# An antibody Fv against a Burkholderiaceae transcriptional regulator, substitution by substitution

The surface this antibody covers, on a transcriptional regulator from Burkholderiaceae, is part strand and part helix. The strand side presents an aspartate beside a run of phenylalanines, while the helical side offers an arginine among aromatic and aliphatic side chains.

Target sequence: MNRTIRYKGYEVAPAAARLPNGLFAANLTIEKASGGPSSHAVSFDAIDFFFEEEHALAYASRWGRLWVDTHA

Starting Fv: VH: QVQLVQSGAEVKKPGASVKVSCKASGYTLSDYLTHWVRQAPGQGLEWMGYIDPELDLTKYNEKFKGKATMTSDTSASTAYMELSSLRSDDTAVYYCARSQVLKPDLDYWGQGTTVTVSS VL: DIVMTQSPSTLSASVGDRVTITCKASQSVYRNLAWYQQKPGKAPKLLISDASTLQSGVPSRFSGSGSGTEFTLTISSLQPDDFATYFCQQYWGYYYTFGQGTKLEIK

This is the structural model for those sequences.
């Protein structure tokens, strides 16, 4: 379940990637929401791992908001 | 000024339970992760898991799932870890420690709580 | 599980010596590695984060290096306050595993 949120002018797109061992990798893309056609997205892969998909998504979403707070 | 203060030493019999508290000051508990780390006598450090109080999310080392229960009370700025069905090999010092969400190294530690399980 | 193996397990040294402690991961942990110092009866203290970043207030004689599977902690000129046990910890995998520790003793 992908849920892009808009946060302080950024689009924060969490994702959970299912792994063969049954874990989900928490992944994330952050992009400036009002950027032009060449705006750059920053991607973060495997920021942490969880047995539950919803935990990976929630964690990635929170991680992304905190990243924007410290880098914007 | 950041400080984590843990509850005092406990002596328990096998089969009992114990709940260790970790009171945070100088920061907002729900802005950080709280980890628990075990150190058996004369042994190294063993990561037990963490709680994210904002998400009400716990991540356990599978070795301790079913043994340890991690909770928090944000209004009291306190994290808890309960150990159930205590055995003599649960005798250890138990530390709480904090990390940032973005940087999961353990930057501040509680003083530790000694739990002794003996007959 | 990512296994962290420290060497040596015990190190004897004199004040003023340059010492190096090694931590080896069973698979790549990239730069997601921290070093801690622990003195008897005390909680561990964070020294180094992200393989090489010195924590605020830690003396500059401490340094960390490495990435992937091999990491080192170096003390350039050993001081009396540095006799302690040192632990590495990785935080790349699901379990945030510690090395078994290296006890640094006075010779």
């Amino acid at each position: 379940m992908n849920r892009t949120i808009r946060y302080k002018g950024y689009e924060v797109a969490p994702a959970a990637a299912r792994l063969p061992n049954g874990l989900f990798a928490a992944n994330l893309t952050i992009e400036k929401a009002s950027g032009g056609p060449s705006s750059h997205a920053v991607s973060f892969d495997a920021i942490d791992f969880f047995f539950e998909e919803e935990h990976a998504l929630a964690y990635a979403s929170r991680w992304g908001r905190l990243w924007v707070d410290t880098h914007a | 000024q950041v400080q984590l203060v843990q509850s005092g030493a406990e002596v328990k019999k096998p089969g009992a339970s114990v709940k260790v508290s970790c009171k945070a000051s100088g920061y907002t508990l729900s802005d950080y992760l709280t980890h628990w780390v075990r150190q058996a006598p004369g042994q190294g450090l063993e990561w037990m898991g963490y709680i994210d109080p904002e998400l009400d999310l716990t991540k356990y080392n599978e070795k301790f799932k079913g043994k340890a229960t991690m909770t928090s009370d944000t209004s009291a700025s306190t994290a808890y870890m309960e150990l159930s069905s205590l055995r003599s090999d649960d005798t250890a010092v138990y530390y709480c420690a904090r990390s940032q969400v973005l940087k999961p190294d353990l930057d501040y530690w509680g003083q530790g709580t000694t739990v002794t399980v003996s007959s | 599980d990512i296994v962290m193996t420290q060497s040596p397990s015990t190190l004897s040294a004199s004040v003023g010596d340059r010492v190096t402690i090694t931590c080896k991961a069973s698979q790549s942990v990239y730069r997601n590695l921290a070093w801690y110092q622990q003195k008897p009866g005390k909680a561990p203290k964070l020294l180094i984060s992200d393989a090489s970043t010195l924590q605020s207030g830690v003396p500059s004689r401490f340094s960390g290096s490495g990435s992937g599977t091999e990491f080192t902690l170096t003390i350039s000129s050993l001081q009396p306050d540095d006799f302690a046990t040192y632990f590495c910890q990785q935080y790349w995998g699901y379990y945030y595993t510690f090395g078994q520790g290296t006890k640094l003793e006075i010779k």

All structures and changes in binding described here come from computational prediction, and none is measured. Binder residues are marked VH or VL and numbered sequentially along each chain, without an antibody numbering scheme. Each round modifies the best design so far, called the reference, and is compared with it.

## Round 1: VH Y32L

VH Y32, in CDR-H1, only grazes target R62. Relative to the reference, leucine makes the predicted interaction neither stronger nor weaker. It grazes the same arginine, suggesting that the ring contributes little here. The starting design remains the reference.

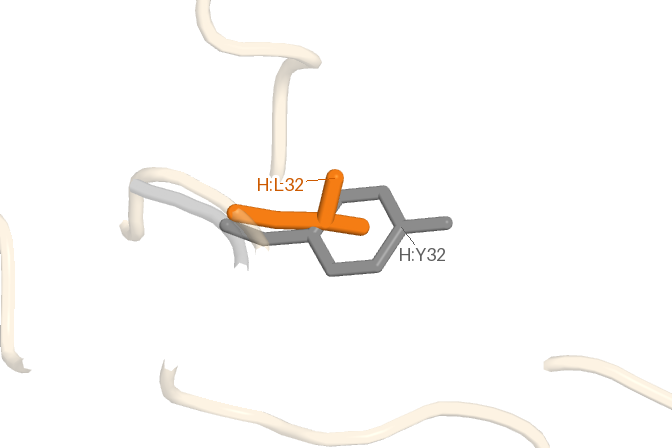
VH Y32L, with the old side chain gray and the new one orange; target residues, blue in close-ups, are too distant to appear here. Here and below, any dashes link polar atoms that lie close in one sampled model; the text goes by what most predictions agree on, which may be fewer bonds.

## Round 2: VL Y94I + Y96P

Both tyrosines belong to CDR-L3: VL Y94 rests against target L23, F49 and F51, and VL Y96 hydrogen-bonds to target D48. The double mutant should bind far less avidly than the reference and is dropped.

The model cannot place this variant reliably, so its contacts are unknown. Losing two rings and a hydrogen-bond donor could be responsible, as could proline's constraint on the loop.

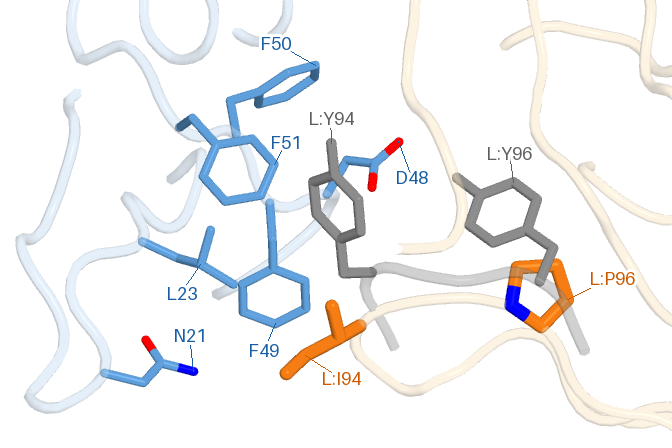
VL Y94I + Y96P with target N21, L23, D48, F49, F50 and F51.

## Round 3: VH D31R + VL Y96F

VH D31, in CDR-H1, brushes target R62, while VL Y96 offers its hydroxyl to target D48. This variant's predicted binding is weaker than that of the reference, which stays in place.

VH R31 still only brushes the arginine, and VL F96 keeps a faint contact with the aspartate but no hydrogen bond. The missing hydroxyl is a plausible cause, though a positive charge near target R62 may also cost something.

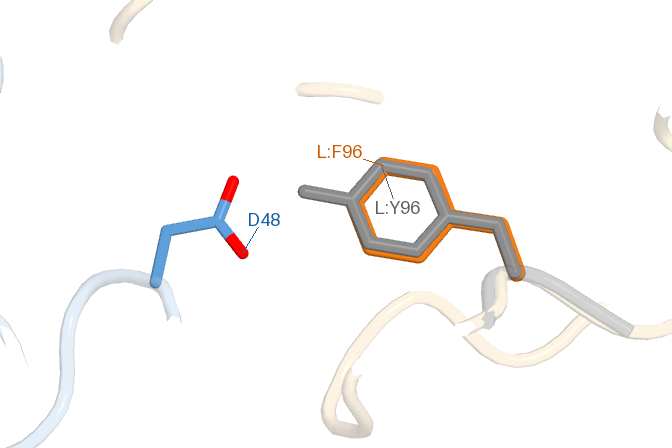
VL Y96F beside target D48.

## Round 4: VH E54Y + D105A

VH E54, in CDR-H2, lies against target R62; VH D105, in CDR-H3, has no consistent contact with the target. Computationally, the binder carrying both substitutions compares favorably with the reference, and it takes over that role.

VH Y54 also lies against the arginine, and VH A105 stays out of steady contact. An aromatic face may suit arginine's flat guanidinium group, or alanine may help indirectly through the loop. The pair shares the credit.

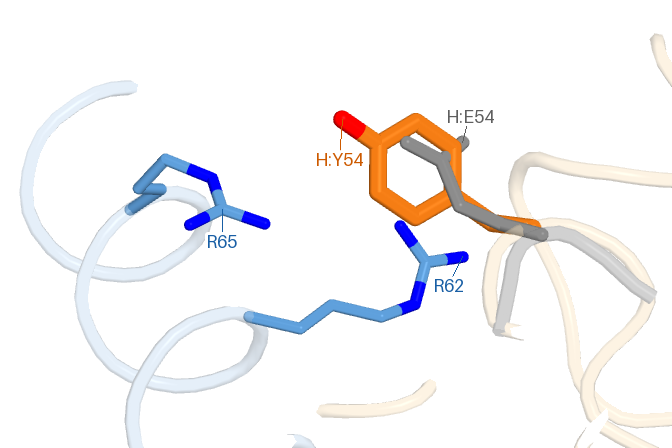
VH E54Y with target R62 and R65.

## Round 5: VH T58I

VH T58 sits in CDR-H2 without a lasting target contact. If tested, the isoleucine variant should come out ahead of the reference, so it is carried forward.

Isoleucine makes no lasting contact either, leaving the gain unexplained by contacts. It might help position its neighbors, VH L57 and K59, which do reach the target.

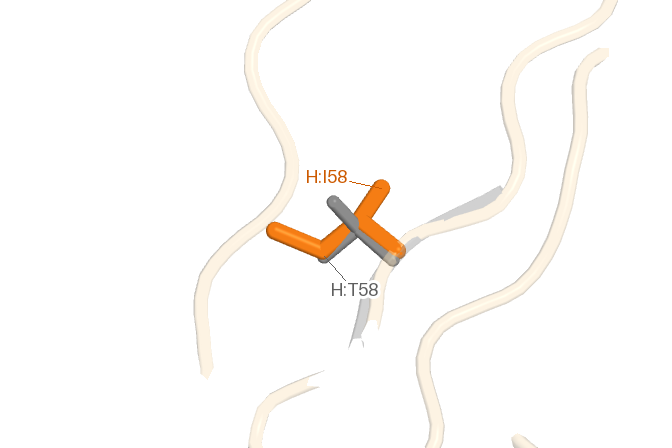
VH T58I, with no target residue near enough to draw.

## Round 6: VH L102M + VL G93W

VH L102, in CDR-H3, nestles against target W63, L66 and W67, and VL G93, in CDR-L3, skims target D48 and F49. With the reference as the baseline, the pair lowers predicted affinity and is not kept.

Methionine retains leucine's partners, and tryptophan reaches target L19, L23 and F49. Elsewhere, VH V101 gains a backbone hydrogen bond to target Y59 but loses target W63, and VH L55 loses target Y59. The added bulk may shift the binder, buying new contacts at the expense of its fit on the helix.

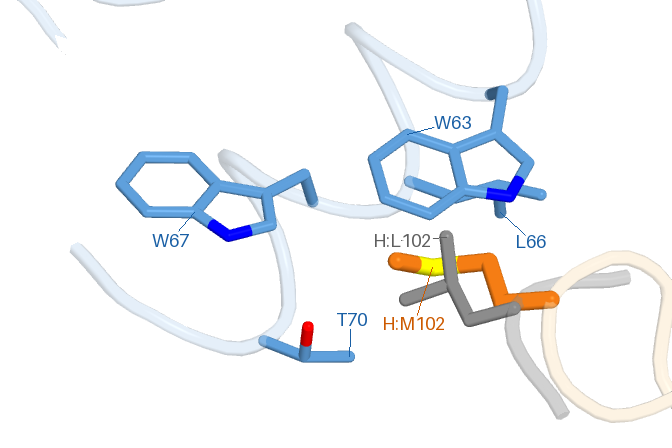
VH L102M with target W63, L66, W67 and T70.

## Round 7: VL Y96A

Here VL Y96, a hydrogen-bond partner of target D48, changes alone. Alanine makes the modelled interaction much weaker than the reference's, so tyrosine stays. VL A96 has no steady target contact, probably because a methyl group can neither bond to the aspartate nor fill the vacated space.

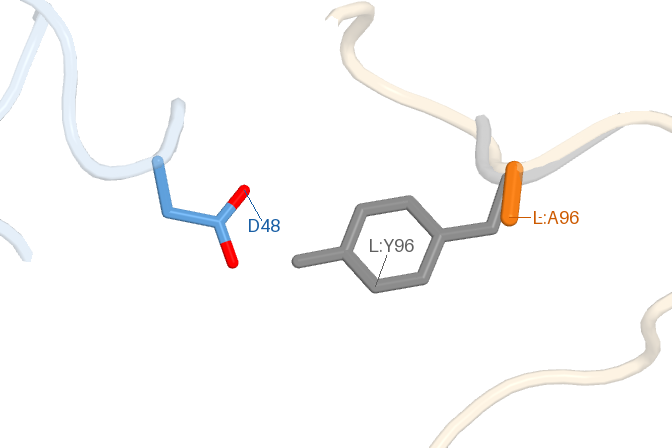
VL Y96A beside target D48.

## Round 8: VL Y94M + Y96E

In the reference, VL Y94 covers target L23, F49 and F51, and VL Y96 bonds to target D48. This mutant should bind much less avidly and is set aside.

Methionine keeps all three partners and adds target F50, but glutamate finds no stable contact. VH E62 also loses target F51, and VH V101 loses target Y59. Repulsion between the new carboxylate and target D48 is a likely contributor, although methionine's effect cannot be separated from it.

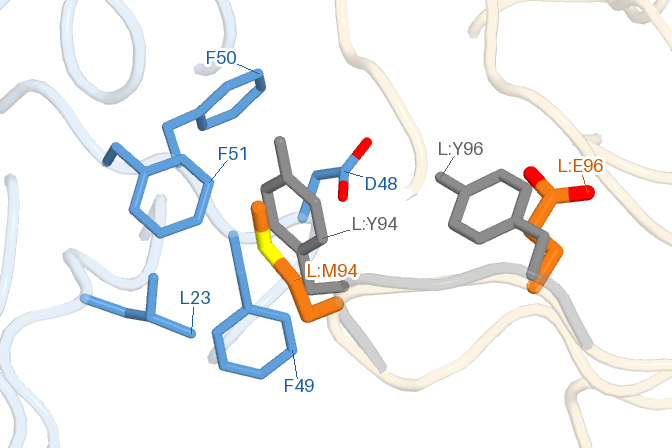
VL Y94M + Y96E with target L23, D48, F49, F50 and F51.

## Round 9: VH K59R

VH K59, in CDR-H2, lies against target D48, forms a salt bridge with it and hydrogen-bonds to the backbone of target F49. The arginine variant's computed binding is far weaker than that of the reference, and lysine is retained.

No dependable binding geometry emerges. Since the charge is unchanged, a reasonable inference is that the broad guanidinium group fits poorly where lysine's compact tip serves two partners.

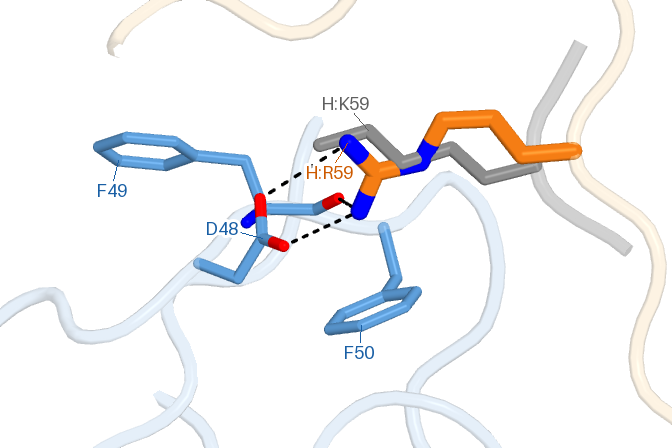
VH K59R with target D48, F49 and F50.

## Round 10: VH D31T + L102F

VH D31 lightly touches target R62, and VH L102 sits against target W63, L66 and W67. In the computation, this pair compares very unfavorably with the reference and is discarded.

Both new side chains keep those contacts, but VH V101 loses target W63. The rigid phenyl ring may crowd its neighbor off the helix, though a cost from threonine is not excluded.

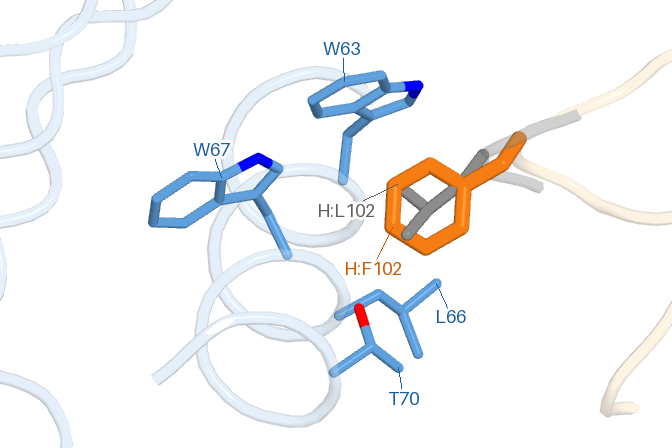
VH L102F with target W63, L66, W67 and T70.

## Round 11: VL Y94I

This substitution replaces only the ring that meets target L23, F49 and F51. In a test, it should fall far behind the reference, so VL Y94 stays.

Isoleucine touches the same three residues, while VH E62 loses target F51. So small a change in contacts hardly explains the drop. Tyrosine's long, flat side chain may fit the phenylalanines in a way a short, branched one cannot.

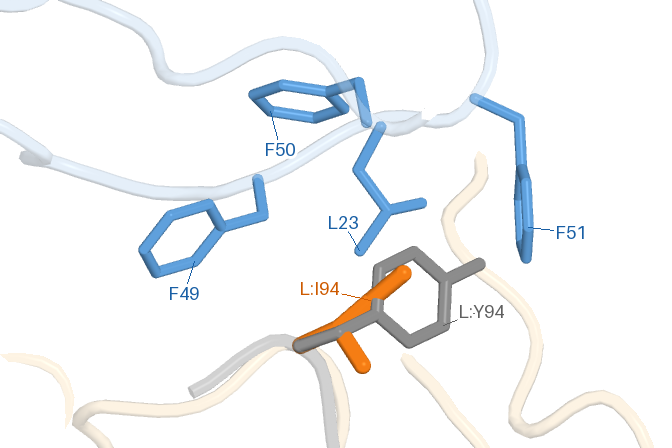
VL Y94I with target L23, F49, F50 and F51.

## Round 12: VH Y54F

VH Y54, introduced in round 4, leans on target R62. Phenylalanine keeps predicted affinity at about the reference level, and tyrosine is retained. The new ring leans on the same arginine, which suggests the hydroxyl is dispensable.

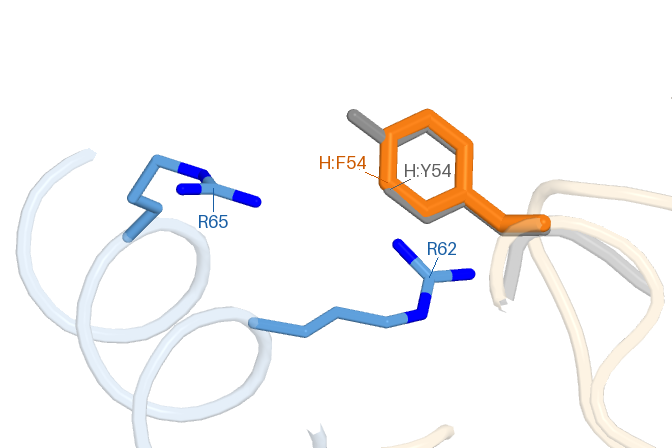
VH Y54F with target R62 and R65.

## Round 13: VH Y50H

VH Y50, in CDR-H2, hydrogen-bonds to target D48. Relative to the reference, histidine makes the predicted interaction much weaker and is not adopted.

VH H50 scarcely reaches the aspartate. VH K59 also loses its bond to the target F49 backbone, VH E62 loses target F51, and VH V101 loses target Y59. Histidine is probably too short to replace a bond that helps seat the wider interface.

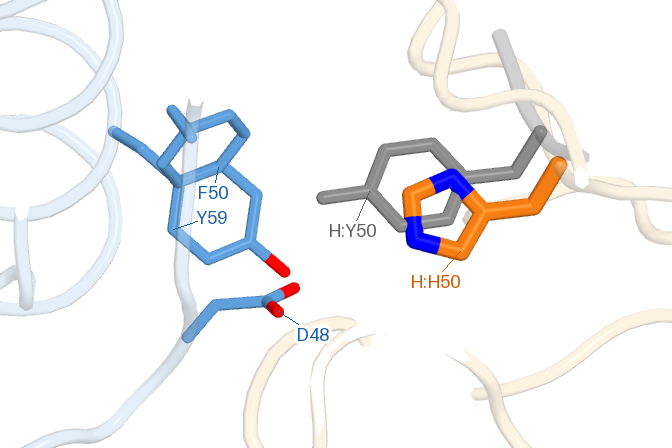
VH Y50H with target D48, F50 and Y59.

## Round 14: VL Y96R

VL Y96 meets target D48 through a neutral hydroxyl. The arginine mutant should bind more avidly than the reference and becomes the new one.

VL R96 forms a salt bridge with the aspartate, and VH L33 gains contact with target Y59. Arginine likely suits this spot because it retains reach and hydrogen-bond donation while adding a complementary charge.

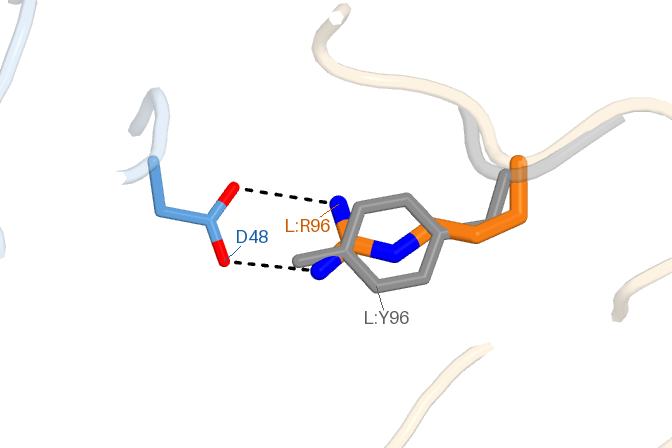
VL Y96R beside target D48.

## Round 15: VH L57I

VH L57, in CDR-H2, contacts target F50 and H55. The isoleucine variant's expected binding is on par with that of the reference, which is unchanged. Isoleucine keeps both partners, although VH K59 loses target F50, so the site appears to tolerate either branching pattern.

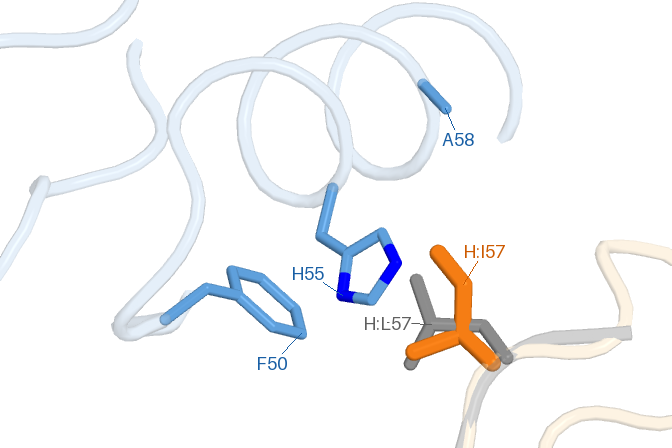
VH L57I with target F50, H55 and A58.

## The resulting design

The best design is that of round 14, carrying VH E54Y + T58I + D105A and VL Y96R. It is predicted to bind far better than the starting Fv, with a confidently modelled interface.

Final Fv: VH: QVQLVQSGAEVKKPGASVKVSCKASGYTLSDYLTHWVRQAPGQGLEWMGYIDPYLDLIKYNEKFKGKATMTSDTSASTAYMELSSLRSDDTAVYYCARSQVLKPALDYWGQGTTVTVSS VL: DIVMTQSPSTLSASVGDRVTITCKASQSVYRNLAWYQQKPGKAPKLLISDASTLQSGVPSRFSGSGSGTEFTLTISSLQPDDFATYFCQQYWGYYRTFGQGTKLEIK

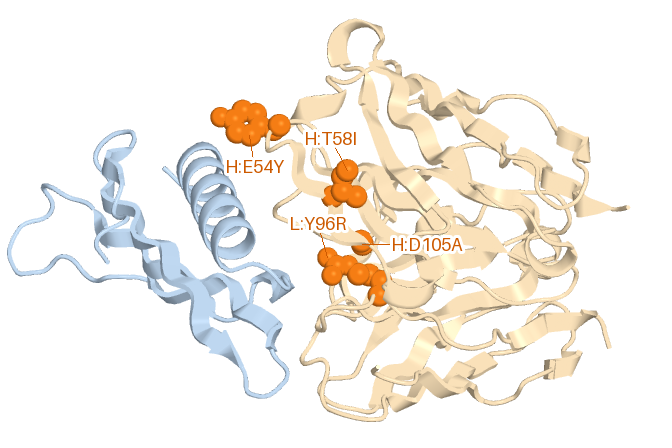
The whole final complex, with the target pale blue, the binder pale orange and side chains that differ from the start as orange spheres.

## What this target wants from a binder

Around target D48, the predictions favor hydrogen-bond donors and positive charge: tyrosine at VH 50, lysine at VH 59 and arginine at VL 96. Next door, they favor tyrosine at VL 94 against target L23, F49 and F51.

On the helix, the favored design surrounds target R62 with a salt bridge from VH D52, a backbone hydrogen bond from VH S30 and a ring at VH 54, where tyrosine and phenylalanine serve alike. Aliphatic VH L33, L55, V101 and L102 cover the hydrophobic stretch from target Y59 to W67, and VH 57 accepts leucine or isoleucine. Away from direct contact, isoleucine is favored at VH 58, while alanine at VH 105 is supported only alongside the change at VH 54.

The predictions argue against short, nonpolar or acidic residues at VL 96, and against VL Y94I, VH Y50H and even the charge-preserving VH K59R. Larger side chains at VH 102 and VL 93 also look unfavorable, though that evidence comes only from paired substitutions.